The target is a MocB-like protein from Eubacteriales. Its binding site spans helices and loops, mixing hydrophobic and charged side chains.

Target sequence: MQRNIIRQFRLNKEENETLKRKAKLCCVTDSALIRMLILGFIPKPKPDKEFYDALRYLSSISNSLHQISAKANALNFVDVPKLEKELKNIEKLKDDLYSKYINPDRDDDKWR

The binder is a nanobody, numbered sequentially along its chain, and starts as: EVQLVESGGGLVQAGGSLRLSCVASGINASLDPMAWYRQPPGNERDWVATIFEGLTFYADSVKGRFTVSRDNAKNTLYLQMNSLEPEDTATYYCWDHDNNIWGQGTLVTVSS

In silico complex, binder last:
């Protein structure tokens, strides 16, 4: 979708400083932040590198447990159904953390 | 110029499968979180799935049925949709988080 429509408006000092600060915290441009807000998304501050590293560790653990589960099932010496349940719990935790801390929210209240 | 172009939408029967593509140009999409969103007719745009540096995340409504993937050499994002149901009917959009860029969308219609 092309962006070929230009709008101009004035900001006071506080408004401009707030726009710049929020855009920097979310690691997006000022115009990208404005477009998100117009579309009813509420962006979140970008988490630090350690949070992303934690998500990578969860993914790595899930992959390793999946491989262990497949091997254990072939050798028939662990409770595979219980292990599969814990794998699903780990995957759900990973998705929930992304949704809660990274994925923008919806502003469903204000502009209905 | 930065562009995202979706393709692969169409009419499919319930229980069927469809693969969507999103070709990025003007950016290296492998460095950014990339996502699929969908907008059902008359409704707001909802998150479906995200991929970032090999990590994948899914909304609860599509877990186990949809798979997001990426071909970095082709700068292309994919969404494999299996076990499609009428409630999956929507226009599907590709999104680049860091630049807040959307594609034009590709329509998926799932008939009962």
């Amino acid at each position: 979708m092309q962006r070929n429509i230009i709008r101009q408006f004035r900001l006071n000092k506080e408004e401009n400083e707030t726009l710049k600060r929020k855009a920097k915290l979310c690691c997006v441009t000022d115009s990208a932040l404005i477009r998100m807000l117009i579309l009813g998304f509420i962006p979140k501050p970008k988490p630090d590198k350690e949070f992303y590293d934690a998500l990578r560790y969860l993914s790595s653990i899930s992959n390793s447990l999946h491989q262990i589960s497949a091997k254990a099932n072939a050798l028939n010496f662990v409770d595979v159904p219980k292990l599969e349940k814990e794998l699903k719990n780990i995957e759900k935790l990973k998705d929930d953390l992304y949704s809660k801390y990274i994925n923008p929210d919806r502003d469903d209240d204000k502009w209905r | 110029e930065v562009q995202l172009v979706e393709s692969g939408g169409g009419l499919v029967q319930a229980g069927g499968s469809l693969r969507l593509s999103c070709v990025a140009s003007g950016i290296n999409a492998s460095l950014d979180p990339m996502a699929w969103y969908r907008q059902p007719p008359g409704n707001e745009r909802d998150w479906v799935a995200t991929i970032f540096e090999g990590l994948t995340f899914y909304a609860d409504s599509v877990k186990g049925r949809f798979t997001v993937s990426r071909d970095n050499a082709k700068n292309t994002l994919y969404l494999q949709m299996n076990s499609l149901e009428p409630e999956d009917t929507a226009t599907y959009y590709c999104w680049d988080h860091d630049n807040n860029i959307w594609g034009q969308g590709t329509l998926v219609t799932v008939s009962s």

Initially, the binder's CDR2 loop meets target Y52, L55, R56, K94 and Y98, while CDR3 reaches target R3, A32, M36 and P104. Framework residues extend the interface. All structures and binding outcomes here are computed by a model, and none is measured.

## Candidate 1: F57D

What happens when F57D puts an acid in place of a CDR2 ring?

Prediction: The candidate scores below the starting design. Binder F57 rests against target L55, K94 and Y98, and with aspartate there is no reliable pose. A short, charged side chain probably suits this largely nonpolar patch poorly.

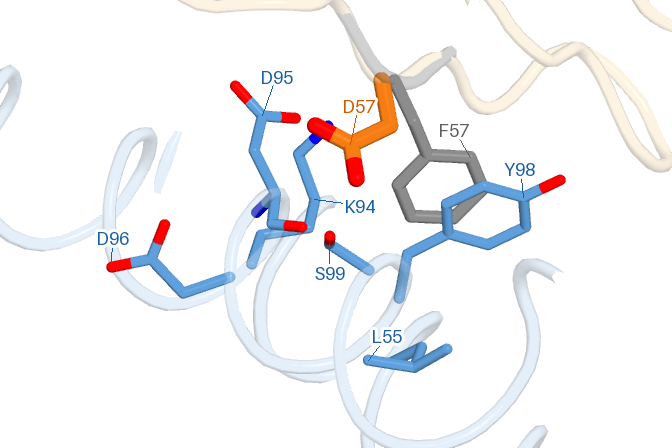
F57D is laid onto the earlier pose, old side chain gray and new orange, with target residues including L55, K94 and Y98 in blue. These views use one predicted model apiece and draw its polar contacts as dashes; only those that persist from model to model count as bonds in the text.

## Candidate 2: F57N

How does a neutral amide, F57N, compare with the starting phenylalanine?

Prediction: Predicted affinity decreases. The ring that covers target L55 and Y98 is gone and the binder's placement is uncertain, suggesting that charge is not the only difficulty.

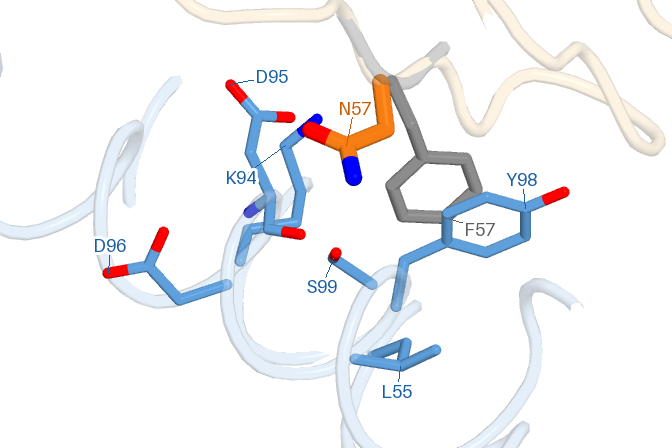
F57N is overlaid on the earlier pose near target L55, K94 and Y98.

## Candidate 3: F57L

What if F57L keeps the position hydrophobic?

Prediction: This is expected to be a weaker binder than the start. No dependable pose emerges, so the patch around target Y98 may need a ring's size and flatness as well as hydrophobicity.

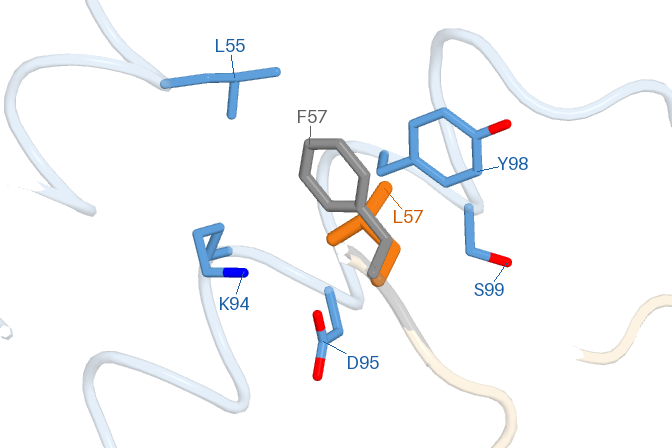
F57L is superimposed on the earlier pose beside target L55, K94 and Y98.

## Candidate 4: L55Y and F57M

What comes of adding a ring with L55Y while removing one with F57M?

Prediction: The modelled interaction gets weaker. Binder L55 normally lies against target L55 and R56, beside the patch that binder F57 covers. The new pose is unreliable, and the effects cannot be separated.

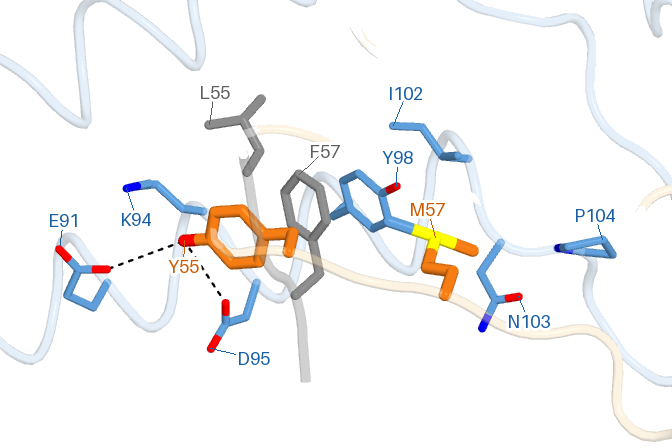
L55Y and F57M appear with target residues including K94, Y98 and I102.

## Candidate 5: E53G and I101L

How does E53G in CDR2 fare together with I101L in CDR3?

Prediction: The pair scores below the start. Glycine cannot make binder E53's salt bridge to target R56, whereas binder I101 only grazes target R3. The lost bridge is a plausible cause, but neither substitution is tested alone and the pose is uncertain.

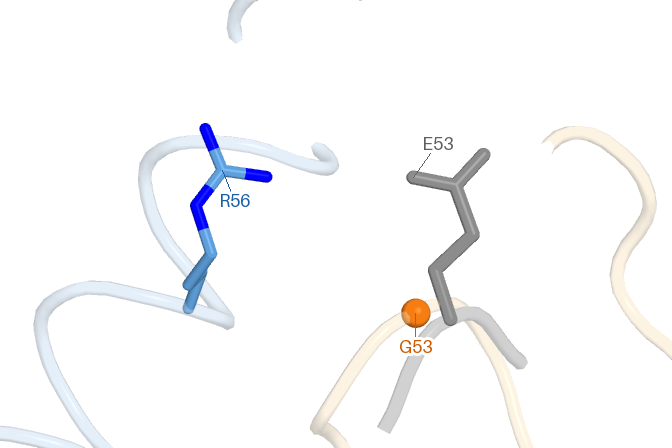
E53G is shown beside target R56.

## Candidate 6: P33E and N100D

What do added acids, P33E in CDR1 and N100D in CDR3, do?

Prediction: Predicted affinity increases, making this the best design so far. Binder D100 keeps its backbone hydrogen bond to target R3 and adds salt bridges to target R3 and R35. It gives up a hydrogen bond to target A32 and packing against M36, and contacts elsewhere with target M1, N103 and P104 lapse. Binder position 33 has no stable contact before or after, so charge pairing at D100 is the likelier explanation, though it is not isolated.

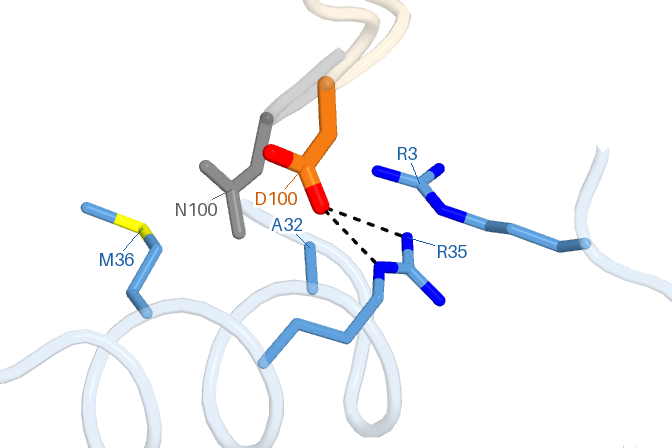
N100D is shown with target R3, A32, R35 and M36.

## Candidate 7: L55R and T56D

What follows when L55R and T56D put opposite charges side by side in CDR2?

Prediction: The candidate scores far below the best design so far. Beforehand, binder L55 touches target L55 and R56, and binder T56 hydrogen-bonds through its backbone to target K94. Afterwards the binder cannot be placed reliably. Repulsion between the new arginine and target R56 may contribute.

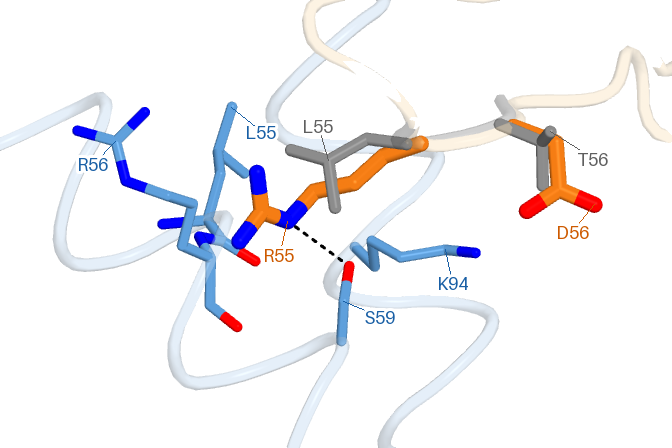
L55R and T56D appear with target L55, R56, S59 and K94.

## Candidate 8: G54D

Does it matter if G54D gives a CDR2 glycine an acidic side chain?

Prediction: The modelled interaction gets stronger, and G54D is carried forward. Glycine makes no lasting contact, while aspartate joins binder E53 in pairing with target R56, whose broad positive group can engage several carboxylates. Binder Y37 also regains its hydrogen bond to target N103.

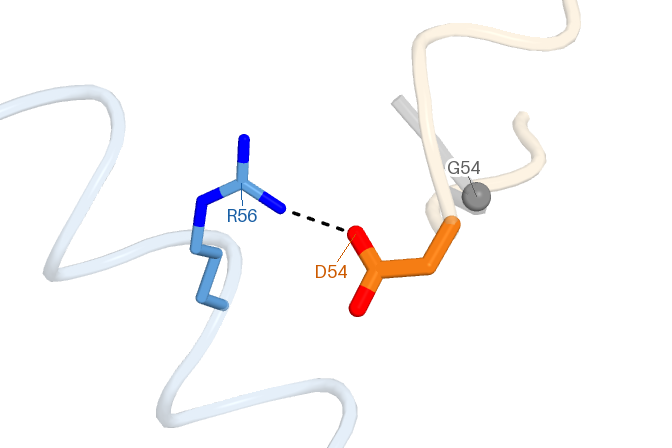
G54D is shown beside target R56.

## Candidate 9: F57Y

What if F57Y keeps the ring and adds a hydroxyl?

Prediction: Predicted affinity decreases sharply. Tyrosine still lies against target L55, K94 and Y98, although binder L55 loses touch with target L55. These contacts hardly explain so large a drop; the hydroxyl may be costly to bury.

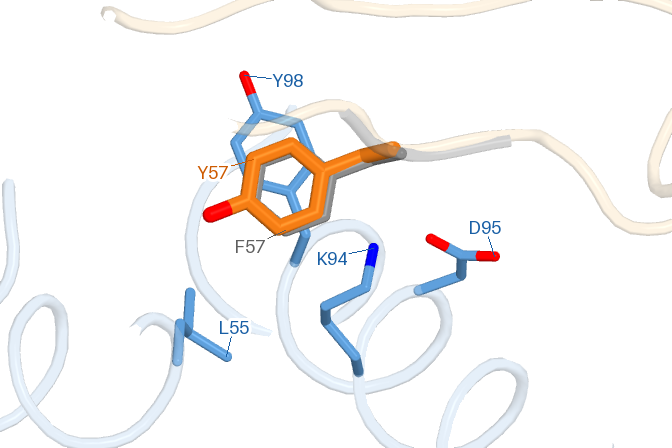
F57Y appears with target L55, K94, D95 and Y98.

## Candidate 10: A29L and H97Y

How do larger side chains, A29L in CDR1 and H97Y in CDR3, fare?

Prediction: This is expected to be a much stronger binder, and both substitutions are kept. Histidine only brushes target V28. Tyrosine nestles among target V28, M36, P43, K46 and P104 and hydrogen-bonds to the backbone of target C26, apparently using both ring and hydroxyl. Binder E33 also gains contact with target Y98. Binder position 29 has no stable contact either way, and its contribution is unknown.

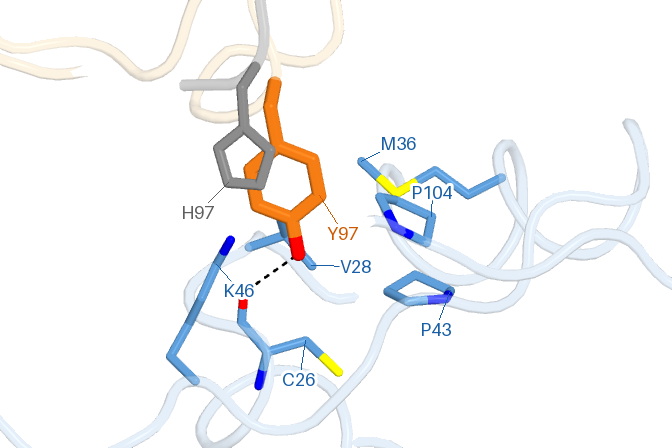
H97Y is shown with target C26, V28, M36, P43, K46 and P104.

## Candidate 11: N99P

What does a rigid proline, N99P, do in CDR3?

Prediction: Predicted affinity is about unchanged, and N99P is not kept. Asparagine skims target R3, and proline skims R3 and R35, consistent with a peripheral position. Small shifts elsewhere, including binder Y97 parting from target P104, have little net effect.

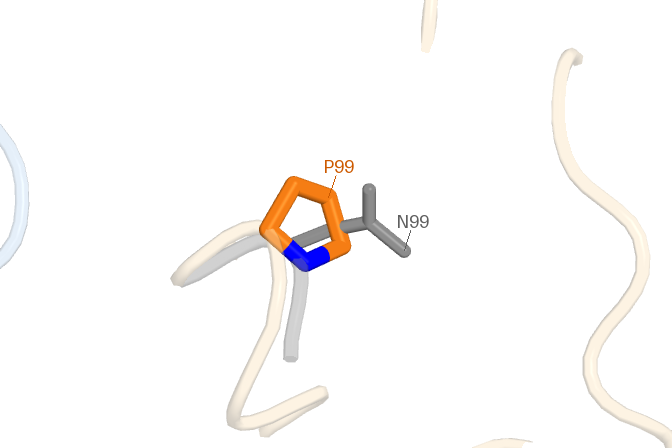
N99P is shown with no target residue near enough to draw.

## Candidate 12: Y58T and Y97N

What happens when Y58T and Y97N trade tyrosines for small polar residues?

Prediction: The modelled interaction gets much weaker. Binder position 58 keeps its backbone hydrogen bond to target D95. Binder N97, however, loses the bond to target C26 and scarcely reaches V28, M36 and K46, which points to the vacated pocket as the main cost.

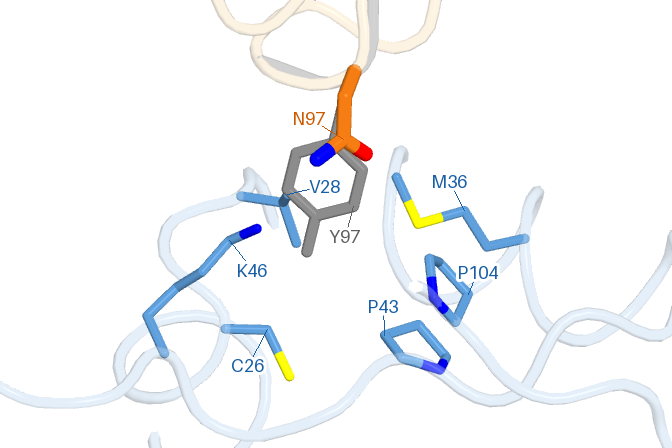
Y97N appears with target residues including C26, V28, M36 and K46.

## Candidate 13: E53D and L55D

How does a run of aspartates near target R56, made by E53D and L55D, perform?

Prediction: It scores below the best design so far. Binder D53 keeps the salt bridge to target R56, but binder D54 loses its own. Binder D55 exchanges contact with target L55 for a hydrogen bond to target S59. Crowded acids and lost hydrophobic packing could both matter.

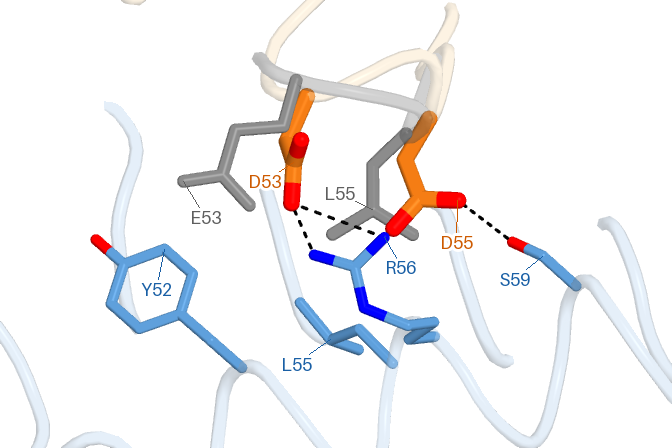
E53D and L55D are shown with target Y52, L55, R56 and S59.

## Candidate 14: L55R

What does L55R do by itself?

Prediction: Predicted affinity decreases steeply. Leucine's packing against target L55 and R56 gives way to an uncertain pose. This substitution alone is enough for a large loss, plausibly because it replaces a hydrophobic contact with a positive charge beside target R56.

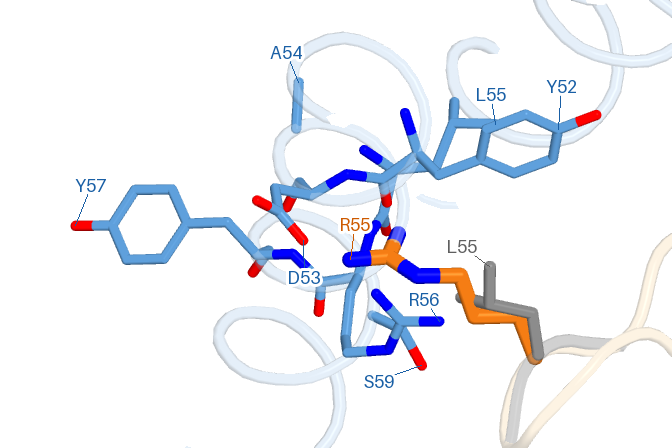
L55R is laid onto the earlier pose near target Y52, L55, R56 and S59.

## Candidate 15: F52M

What if F52M replaces a CDR2 ring with a flexible chain?

Prediction: The candidate scores about level with the best design so far, and F52 stays. Methionine preserves contact with target Y52 and also reaches Y98 and I102, while binder E33 stops packing against target Y98. Either hydrophobic shape seems acceptable.

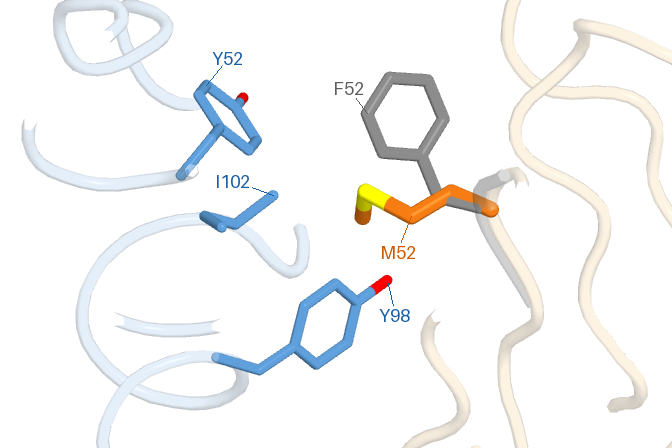
F52M appears with target Y52, Y98 and I102.

## Candidate 16: L55F and Y58H

How do L55F and Y58H fare together?

Prediction: The result is expected to be a weaker binder. Binder H58 retains the backbone bond to target D95. Binder F55 touches target R56 and S59 but leaves target L55, and binder D54's salt bridge disappears. The ring may fit less well than leucine, although Y58H could contribute.

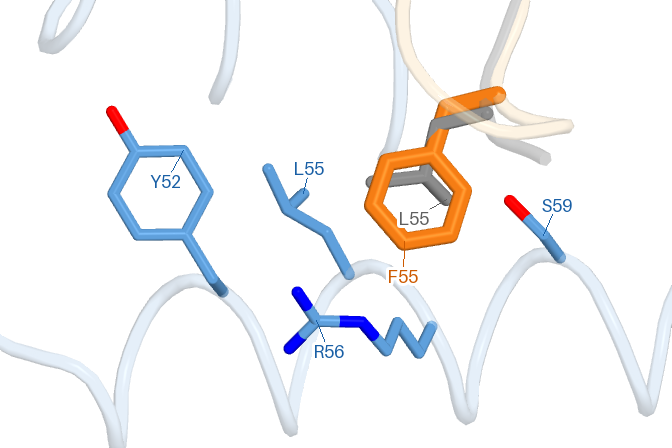
L55F is shown with target Y52, L55, R56 and S59.

## Candidate 17: T56S and Y97G

What is the effect of trimming side chains with T56S and Y97G?

Prediction: The pair scores far below the best design so far. Serine keeps the backbone bond to target K94, but glycine leaves only glancing contact with target V28 and M36, probably the larger loss. Binder E33's salt bridge to target K46 and binder R45's backbone bond to target R106 also go.

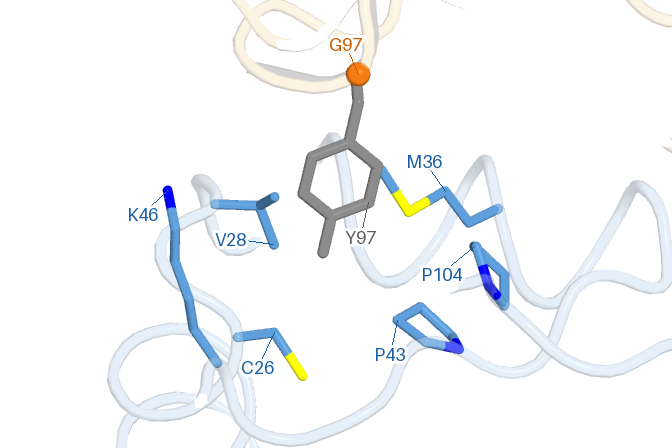
Y97G appears with target residues including C26, V28, M36 and P43.

## Candidate 18: Y97A

How does Y97A fare on its own?

Prediction: The modelled interaction gets much weaker. Alanine loses the hydrogen bond to target C26 and hardly reaches V28 and M36. With nothing else substituted, this isolates the importance of the tyrosine side chain, though it does not separate ring from hydroxyl.

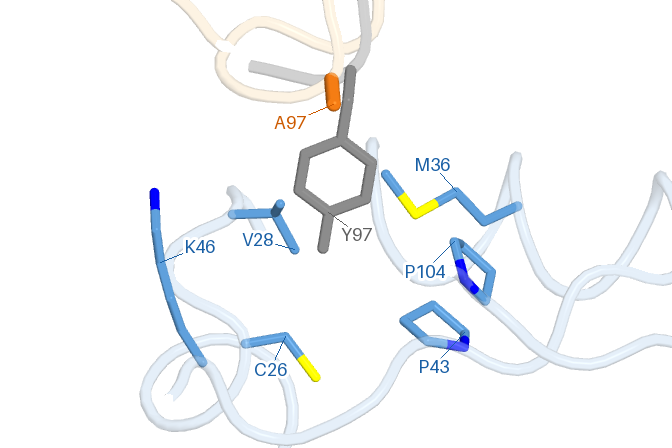
Y97A is shown with target C26, V28, M36, P43, K46 and P104.

## What the predictions favor

The best design overall is candidate 10, which carries A29L, P33E, G54D, H97Y and N100D. It scores far above the start, and its interface is modelled with confidence.

Final sequence: EVQLVESGGGLVQAGGSLRLSCVASGINLSLDEMAWYRQPPGNERDWVATIFEDLTFYADSVKGRFTVSRDNAKNTLYLQMNSLEPEDTATYYCWDYDNDIWGQGTLVTVSS

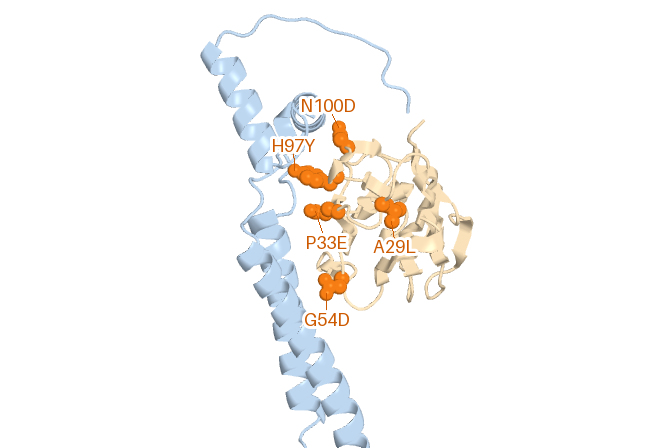
The final complex shows the target in pale blue and the binder in pale orange, with side chains that differ from the start as orange spheres.

The predictions favor a binder anchored by closely fitting side chains. Binder Y97 fills the pocket lined by target V28, M36, P43, K46 and P104 and bonds to the backbone of target C26. Binder F57 and L55 cover the patch around target L55, and phenylalanine at 57 scores above every replacement tried, even tyrosine. Framework residues W47, against target Y98, and Y37 and W102, against target F41, add aromatic contacts whose importance is untested.

Around these anchors, the predictions favor acids facing the target's basic residues: binder E53 and D54 at target R56, D100 at target R3 and R35, and E33 at target K46. Of these, only D54 is tested alone. Binder position 52 tolerates methionine, and position 99 tolerates proline. The modelled results argue against shrinking binder Y97, altering F57, or replacing binder L55 with a charged or bulkier residue, above all arginine.